A tyrosine on one of the target's helices marked the site, its ring and hydroxyl group met by side chains from both a strand and the tail end of the binder. The target was cytochrome b-c1 complex subunit 7 from flowering plants (Mesangiospermae), and the binder was a 77-residue minibinder. All structures and binding effects described here were computed, and only experiments could confirm them.

Target sequence: MSLLMQSFLDPKKSWLAAQHMKAISKRLRHYGLRYDDLYDGYYDLDVKEALNRLPREIVDARNQRIKRAMDLSMKHEYLSENLQGMQTPFRSYLQDMLSLVKKENAEREALGALPLYQRQIP

Starting binder: DEELEEALRRIREYAFKNGAVRFEVARDERGDPEYVFILLETPDGPLLLLFSLREYVERGLSAREVIERAVRRERAQ

In silico complex, binder last:
């Protein structure tokens, strides 16, 4: 049974999932954050590696969003309603690279965990 | 700073046992953890918690107290 058929067969679960995503989006918009900004680059080595591979301008933009969010939180403020509406909280910048890192690590484990200092990915 | 790293570890552990689905740490230029961001699932819906780690460590709060205070702060806004 495909994921599409499962959603068709249980429209209440699909509606609840949509409402949950709206609630997350609202919280992210309050602070101008994206969902990808909250991936744990400190404790998750795959995330750390993926962040290290991303272009500098994308990482800089992530860091600026995080700094702005904390400044707002310390002031007990949200972004203005207009700016909240301009946010794109689920526009991904990390997921493709993270998937690639995880696939490469799974392949390395299947081949007997080789130690690598440098990884050059064609 | 070992005290900050230990506090962070305890907060992260408690958070994930109690509904966290995302956790991020912003660090200062020296590499020390400065801010914590948590996406928390609660019975009343998701909350996004943001707080200064040093503020809570200096007050001697437990991981539970840190999270509970952050939740109350977000719900009051």

That tyrosine was Tyr31. Each mutant was compared with the template, the best binder up to that point, beginning with the starting sequence.

## Y35M and E74R

Computed binding fell sharply with Y35M and E74R. The binder's Tyr35 had rested against target Met70 and Met74, while its Glu74 had hydrogen-bonded to target Tyr31. The mutant could not be placed reliably on the target. Either the lost ring or the reversed charge could have been responsible.

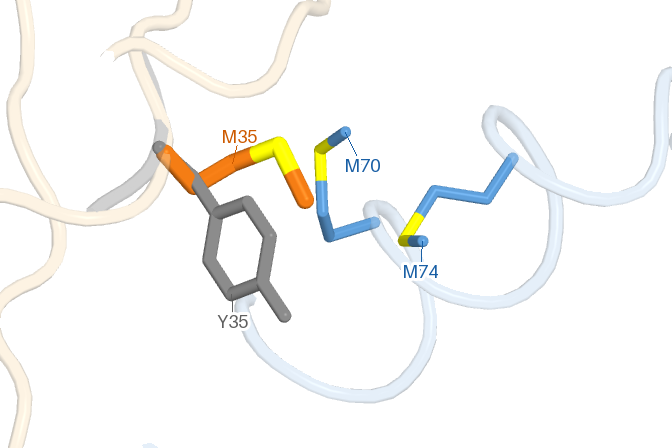
Y35M is laid onto the template's pose beside target Met70 and Met74, with the old side chain gray, the new one orange and target residues blue. In every panel, a dashed line is a polar contact in that particular model; only those that persist from model to model count as bonds in the text.

## R22G and Y35K

R22G with Y35K left computed binding about level. Glycine gave up the contacts of binder Arg22 with target Tyr35, Leu38 and Tyr39, and the lysine only grazed target Met70 and Met74. The binder shifted, losing the salt bridge from its Arg12 to target Asp40 but gaining hydrogen bonds to target Tyr35 and the Leu38 backbone. These gains may have offset the losses. Neither mutation was kept.

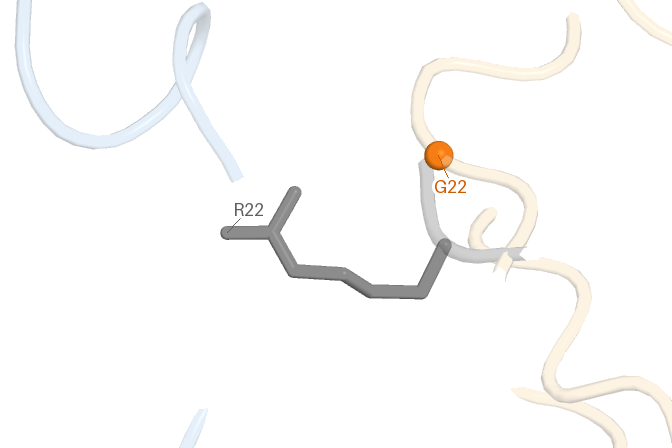
R22G is shown with the old binder laid onto the new pose, with no target residue close enough to draw.

## P46D

P46D sent computed binding far down. In the binder's third strand, Pro46 had nestled against target His20, Ala23 and Ile24, its backbone hydrogen-bonded to target Arg27. With aspartate, no dependable complex was predicted. A charged carboxylate probably suited this largely nonpolar patch poorly, and proline's restraint on the backbone was lost too.

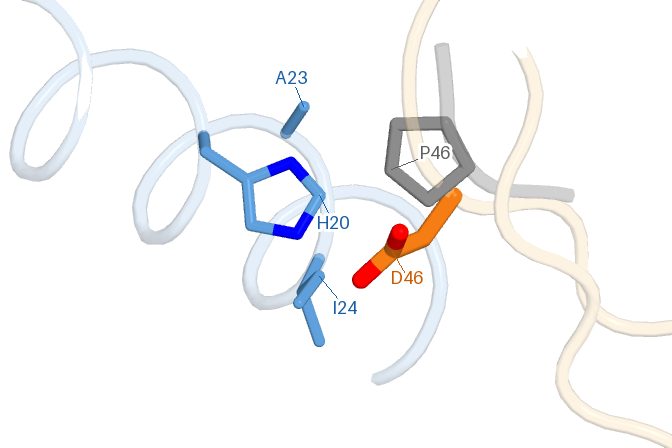
P46D is laid onto the template's pose near target His20, Ala23 and Ile24.

## R27Y

With R27Y, computed binding went down. The binder's Arg27, in its first strand, had lain against target Tyr42, and the new tyrosine did the same. Binder Glu24 even gained a hydrogen bond to the backbone of target Asp40, so the contacts did not explain the decline.

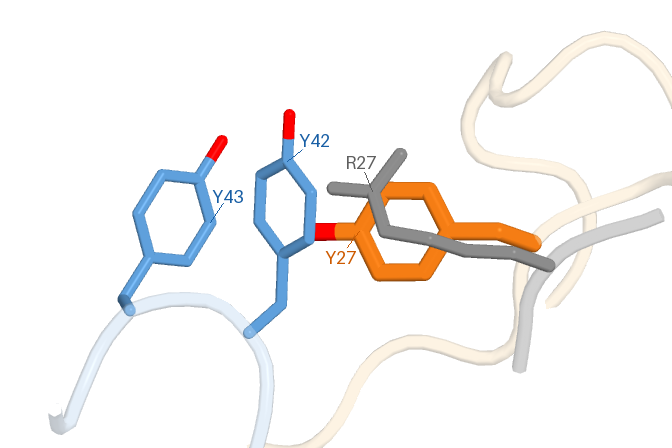
R27Y is shown beside target Tyr42 and Tyr43.

## R27K and L48P

Together, R27K and L48P lowered computed binding greatly. The binder adopted a different pose, in which its Lys27 had no lasting contact. Its Leu48 had fitted against target Arg27 and Leu28, whereas the proline met target Tyr31. Proline lacks a backbone amide hydrogen and may have distorted the third strand, though its effect was not isolated.

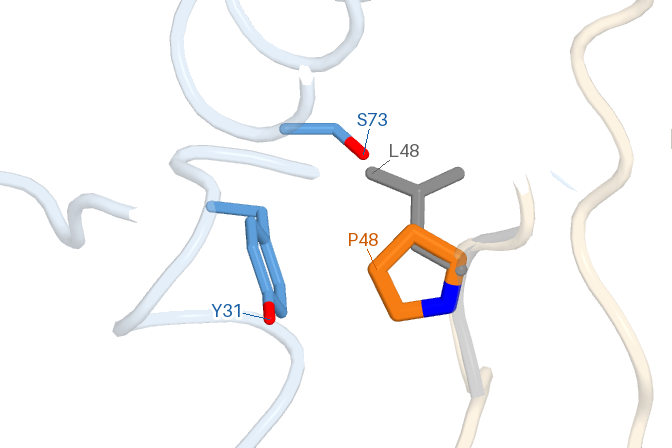
L48P is shown near target Tyr31 and Ser73, with the old binder laid onto the new pose.

## L39Y and F51D

A steep drop in computed binding followed L39Y and F51D. Binder Leu39 had leaned on target Tyr35, and binder Phe51 had only brushed target Met70. The mutant had no trustworthy placement. The larger tyrosine may have crowded the interface, or the aspartate may have unsettled the binder's own fold.

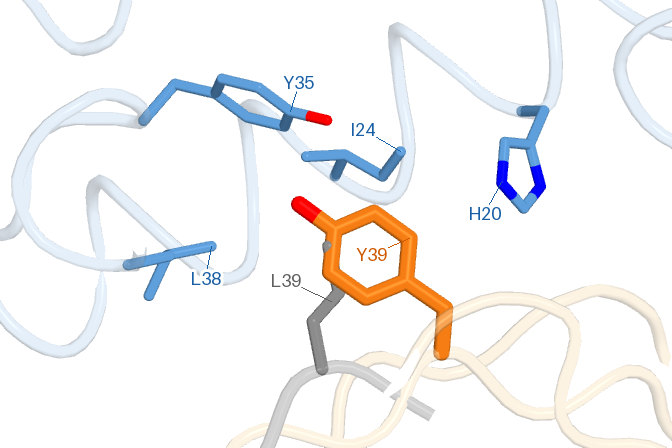
L39Y is shown among target His20, Ile24, Tyr35 and Leu38.

## F37M

Computed binding rose sharply with F37M, and this mutant became the template. In the binder's second strand, Phe37 had contacted target Leu38, Ile66 and Met70. Methionine kept Leu38 and Ile66 and reached Leu33 in place of Met70. Elsewhere, binder Glu74 gained a hydrogen bond to target Tyr78. A slender, flexible side chain probably fitted this hydrophobic pocket better than a rigid ring.

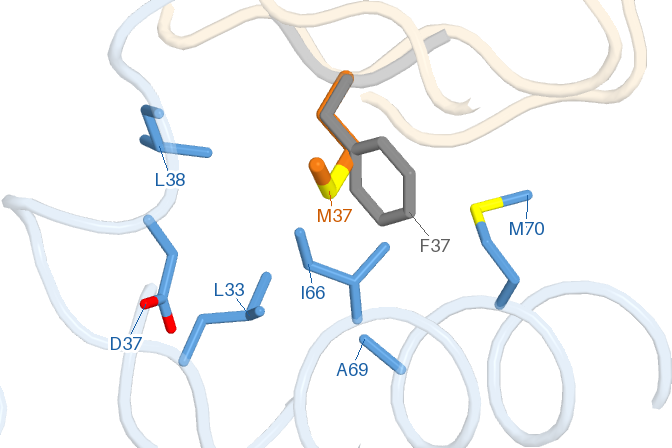
F37M is shown among target Leu33, Leu38, Ile66 and Met70.

## M37Y and R73F

M37Y and R73F took computed binding a long way down. The tyrosine hydrogen-bonded to the backbone of target Ile66 and touched Met70, but lost Leu33 and Leu38. In the binder's third helix, phenylalanine stayed against target His76 but could not reproduce the arginine's hydrogen bonds to target Ser73. Either ring could have done the damage.

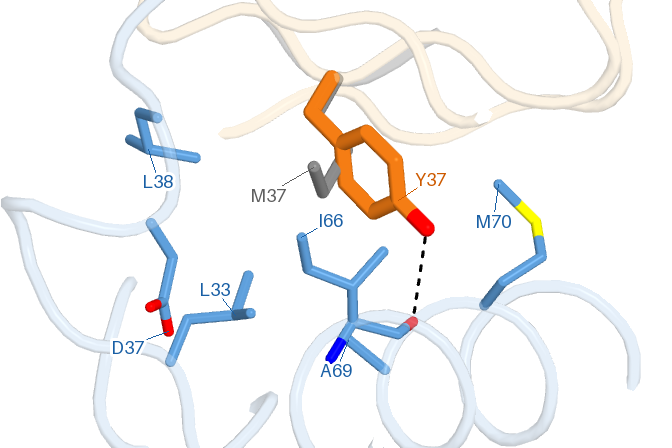
M37Y is shown with target Leu33, Leu38, Ile66 and Met70.

## L8F and Q77R

Computed binding declined with L8F and Q77R. In the binder's first helix, phenylalanine touched target Tyr43 as leucine had. At the binder's last position, arginine kept glutamine's contacts with target His76, Glu77 and Tyr78 and added hydrogen bonds to the Tyr31 and His76 side chains. The contacts gave no clear reason for the drop, a reminder that extra hydrogen bonds need not improve a design.

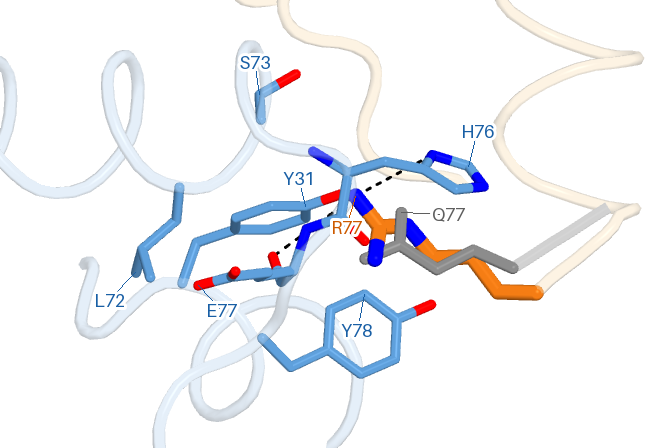
Q77R is shown near target Tyr31, His76, Glu77 and Tyr78.

## A70N

A70N made little difference to computed binding and was not kept. Neither alanine nor asparagine at this third-helix position held a contact with the target, which probably explained the tolerance. Elsewhere, binder Leu39 reached target Leu38, while binder Arg73 lost its bond to the backbone of target Ser73.

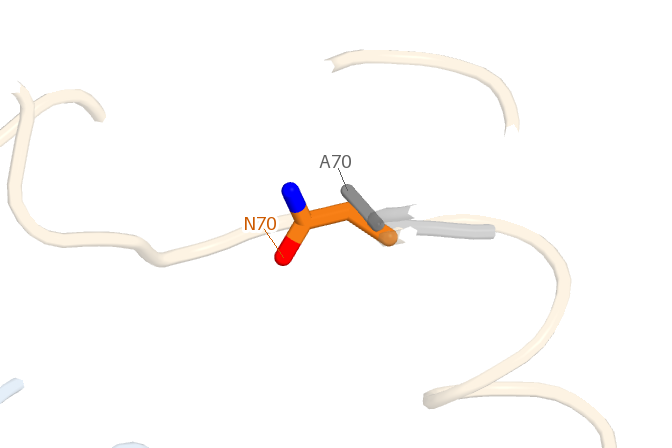
A70N is shown with no target residue near enough to draw.

## R22M and V25D

Under R22M and V25D, computed binding plunged. Methionine kept the binder loop against target Leu38 and Tyr39 but let go of target Tyr35. Binder Val25 had lightly touched target Asp40, and aspartate now set a negative charge beside that carboxylate. Repulsion was a plausible cause, although the two mutations' shares could not be separated.

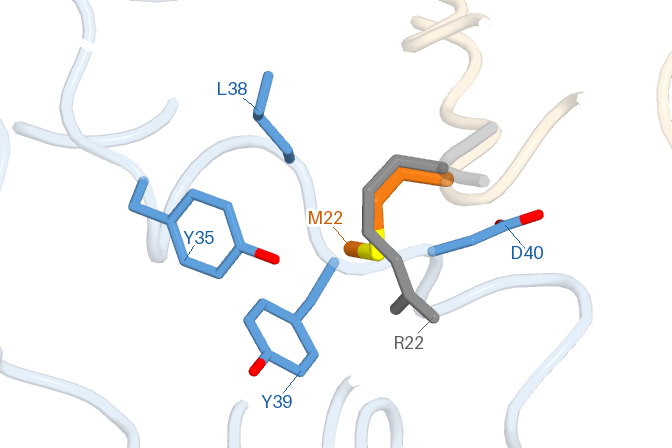
R22M is shown beside target Tyr35, Leu38, Tyr39 and Asp40.

## R73P

R73P cut computed binding severely. Binder Arg73 had hydrogen-bonded to target Ser73 and lain against His76, and proline did neither. The pose shifted, parting binder Glu74 from target Tyr31 and binder Leu48 from target Leu28. Proline probably disturbed the third helix, which would explain why the losses spread.

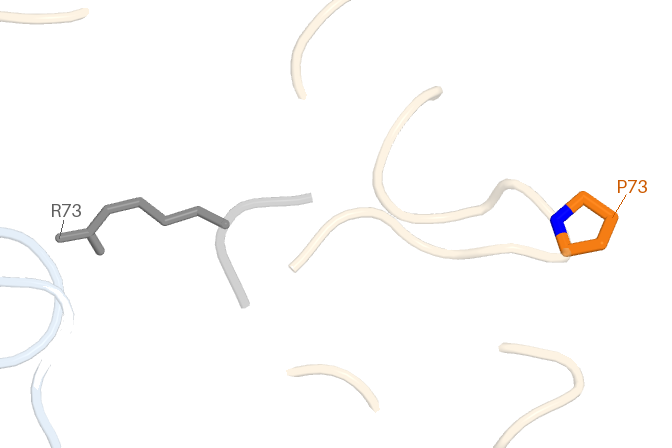
R73P is shown with the old binder laid onto the new pose and no target residue within drawing range.

## E41D and R73P

Computed binding also went far down when E41D accompanied R73P. The losses seen with the proline alone recurred. In addition, binder Glu41 had hydrogen-bonded to target His20, which the shorter aspartate scarcely reached. Since R73P had been enough for a large drop, the cost of E41D remained unknown.

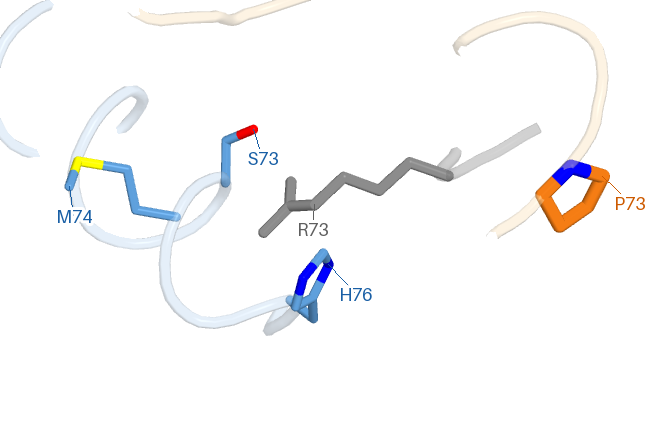
R73P is shown near target Ser73, Met74 and His76.

## R22I

R22I brought a large fall in computed binding. Isoleucine still touched target Tyr35 and Leu38 but missed Tyr39. Binder Leu8 also lost target Tyr43, and binder Leu39 lost target Tyr35. Glycine had been tolerated here, albeit alongside Y35K in the earlier template, so losing arginine may not have been the whole cause. Isoleucine branches next to the backbone and perhaps hindered a loop adjustment that glycine allowed.

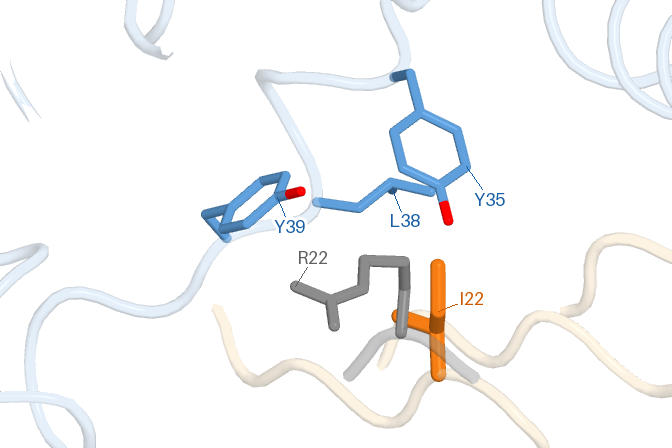
R22I is shown with target Tyr35, Leu38 and Tyr39.

## V21I and E24P

Computed binding went up with V21I and E24P, and both joined F37M in the template. Binder Glu24 had formed a salt bridge with target Arg62 but had also sat near the like charge of target Asp40. Proline removed both interactions while staying against target Leu38, and the backbone of binder Val25 gained a hydrogen bond to that Asp40. The isoleucine just skimmed target Tyr35, where valine had made no regular contact. Less repulsion and a stiffer loop may have helped, but neither mutation was tested alone.

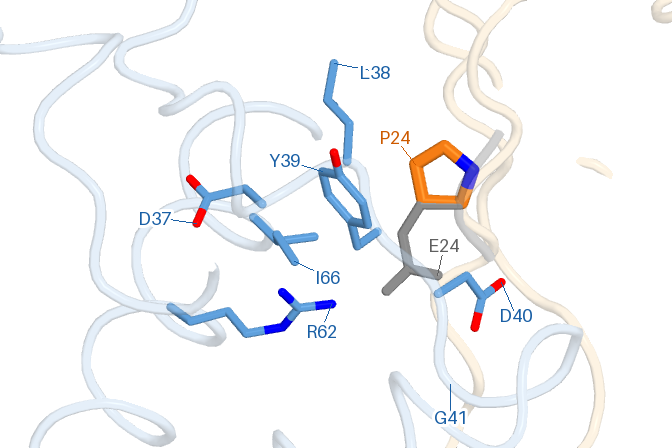
E24P is shown near target Leu38, Asp40 and Arg62.

## L48D

With L48D, computed binding dropped steeply. Binder Leu48 had sat against target Arg27, Leu28 and Leu38, and the mutant yielded no reliable complex. Despite the nearby arginine, stripping water from a carboxylate to bury it among leucines was probably too costly.

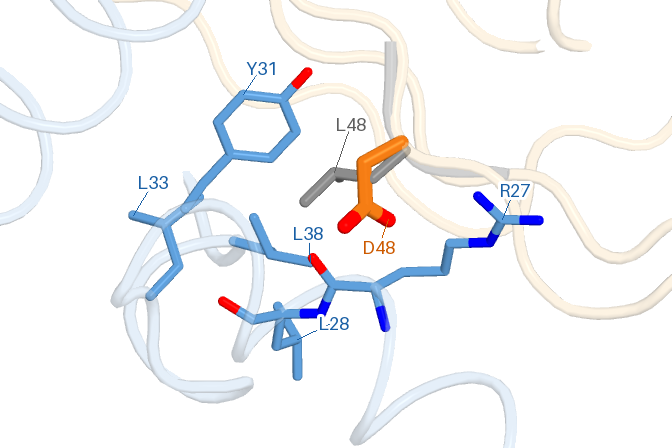
L48D is laid onto the template's pose among target Arg27, Leu28, Tyr31, Leu33 and Leu38.

## R27G

Computed binding held about steady with R27G, which was not carried forward. The binder's Arg27 contact with target Tyr42 vanished, but binder Glu5 hydrogen-bonded to that tyrosine, and binder Leu8 settled against target Tyr42 and Tyr43. The first helix may thus have compensated.

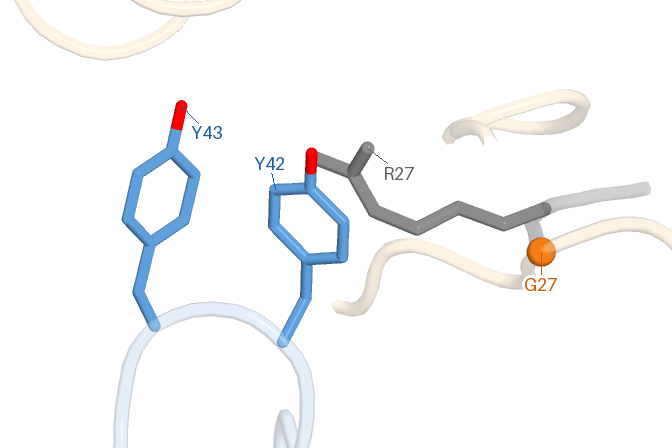
R27G is shown beside target Tyr42 and Tyr43.

## What the predictions favored

The highest-ranked variant carried V21I, E24P and F37M, and its computed binding was far above that of the starting binder.

Final binder: DEELEEALRRIREYAFKNGAIRFPVARDERGDPEYVMILLETPDGPLLLLFSLREYVERGLSAREVIERAVRRERAQ

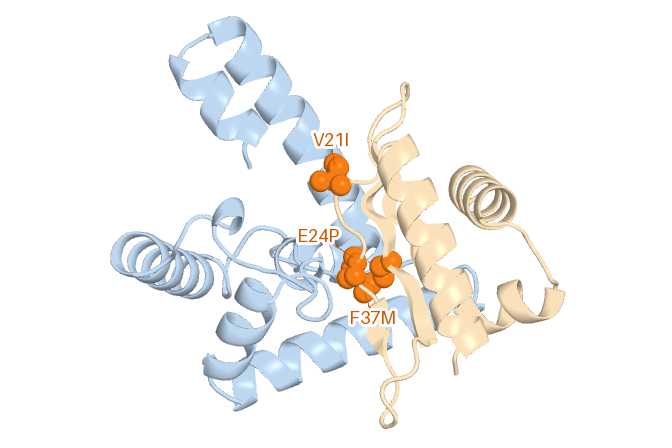
The whole final complex is shown with the target pale blue, the binder pale orange and the side chains that differ from the start as orange spheres.

The predictions favored nonpolar binder strands laid against the target's helices. Binder Pro46 covered target Ala23 and Ile24, binder Leu39 and Leu48 together met target Ile24, Leu28 and Leu38, and binder Leu50, never varied, lay against target Tyr31, Ala69 and Met70. The clearest single preference was for flexible methionine over phenylalanine at binder position 37, beside target Ile66.

Around this core, the favored design used long polar side chains: binder Arg73 bonded to target Ser73 and His76, binder Glu74 to target Arg27, Tyr31 and Tyr78, and binder Glu41 to target His20. Neither glutamate was tested alone. The binder loop beside target Leu38 did best with Arg22 and the pairing of Ile21 with Pro24, while position 27 tolerated glycine and position 70 asparagine.

The binder changes to avoid, by these predictions, were aspartate at the nonpolar positions 46 and 48, proline in the helix at 73, isoleucine at 22 and tyrosine at 27. Paired mutations also argued, less firmly, against proline in the strand at 48 and against negative charge near target Asp40.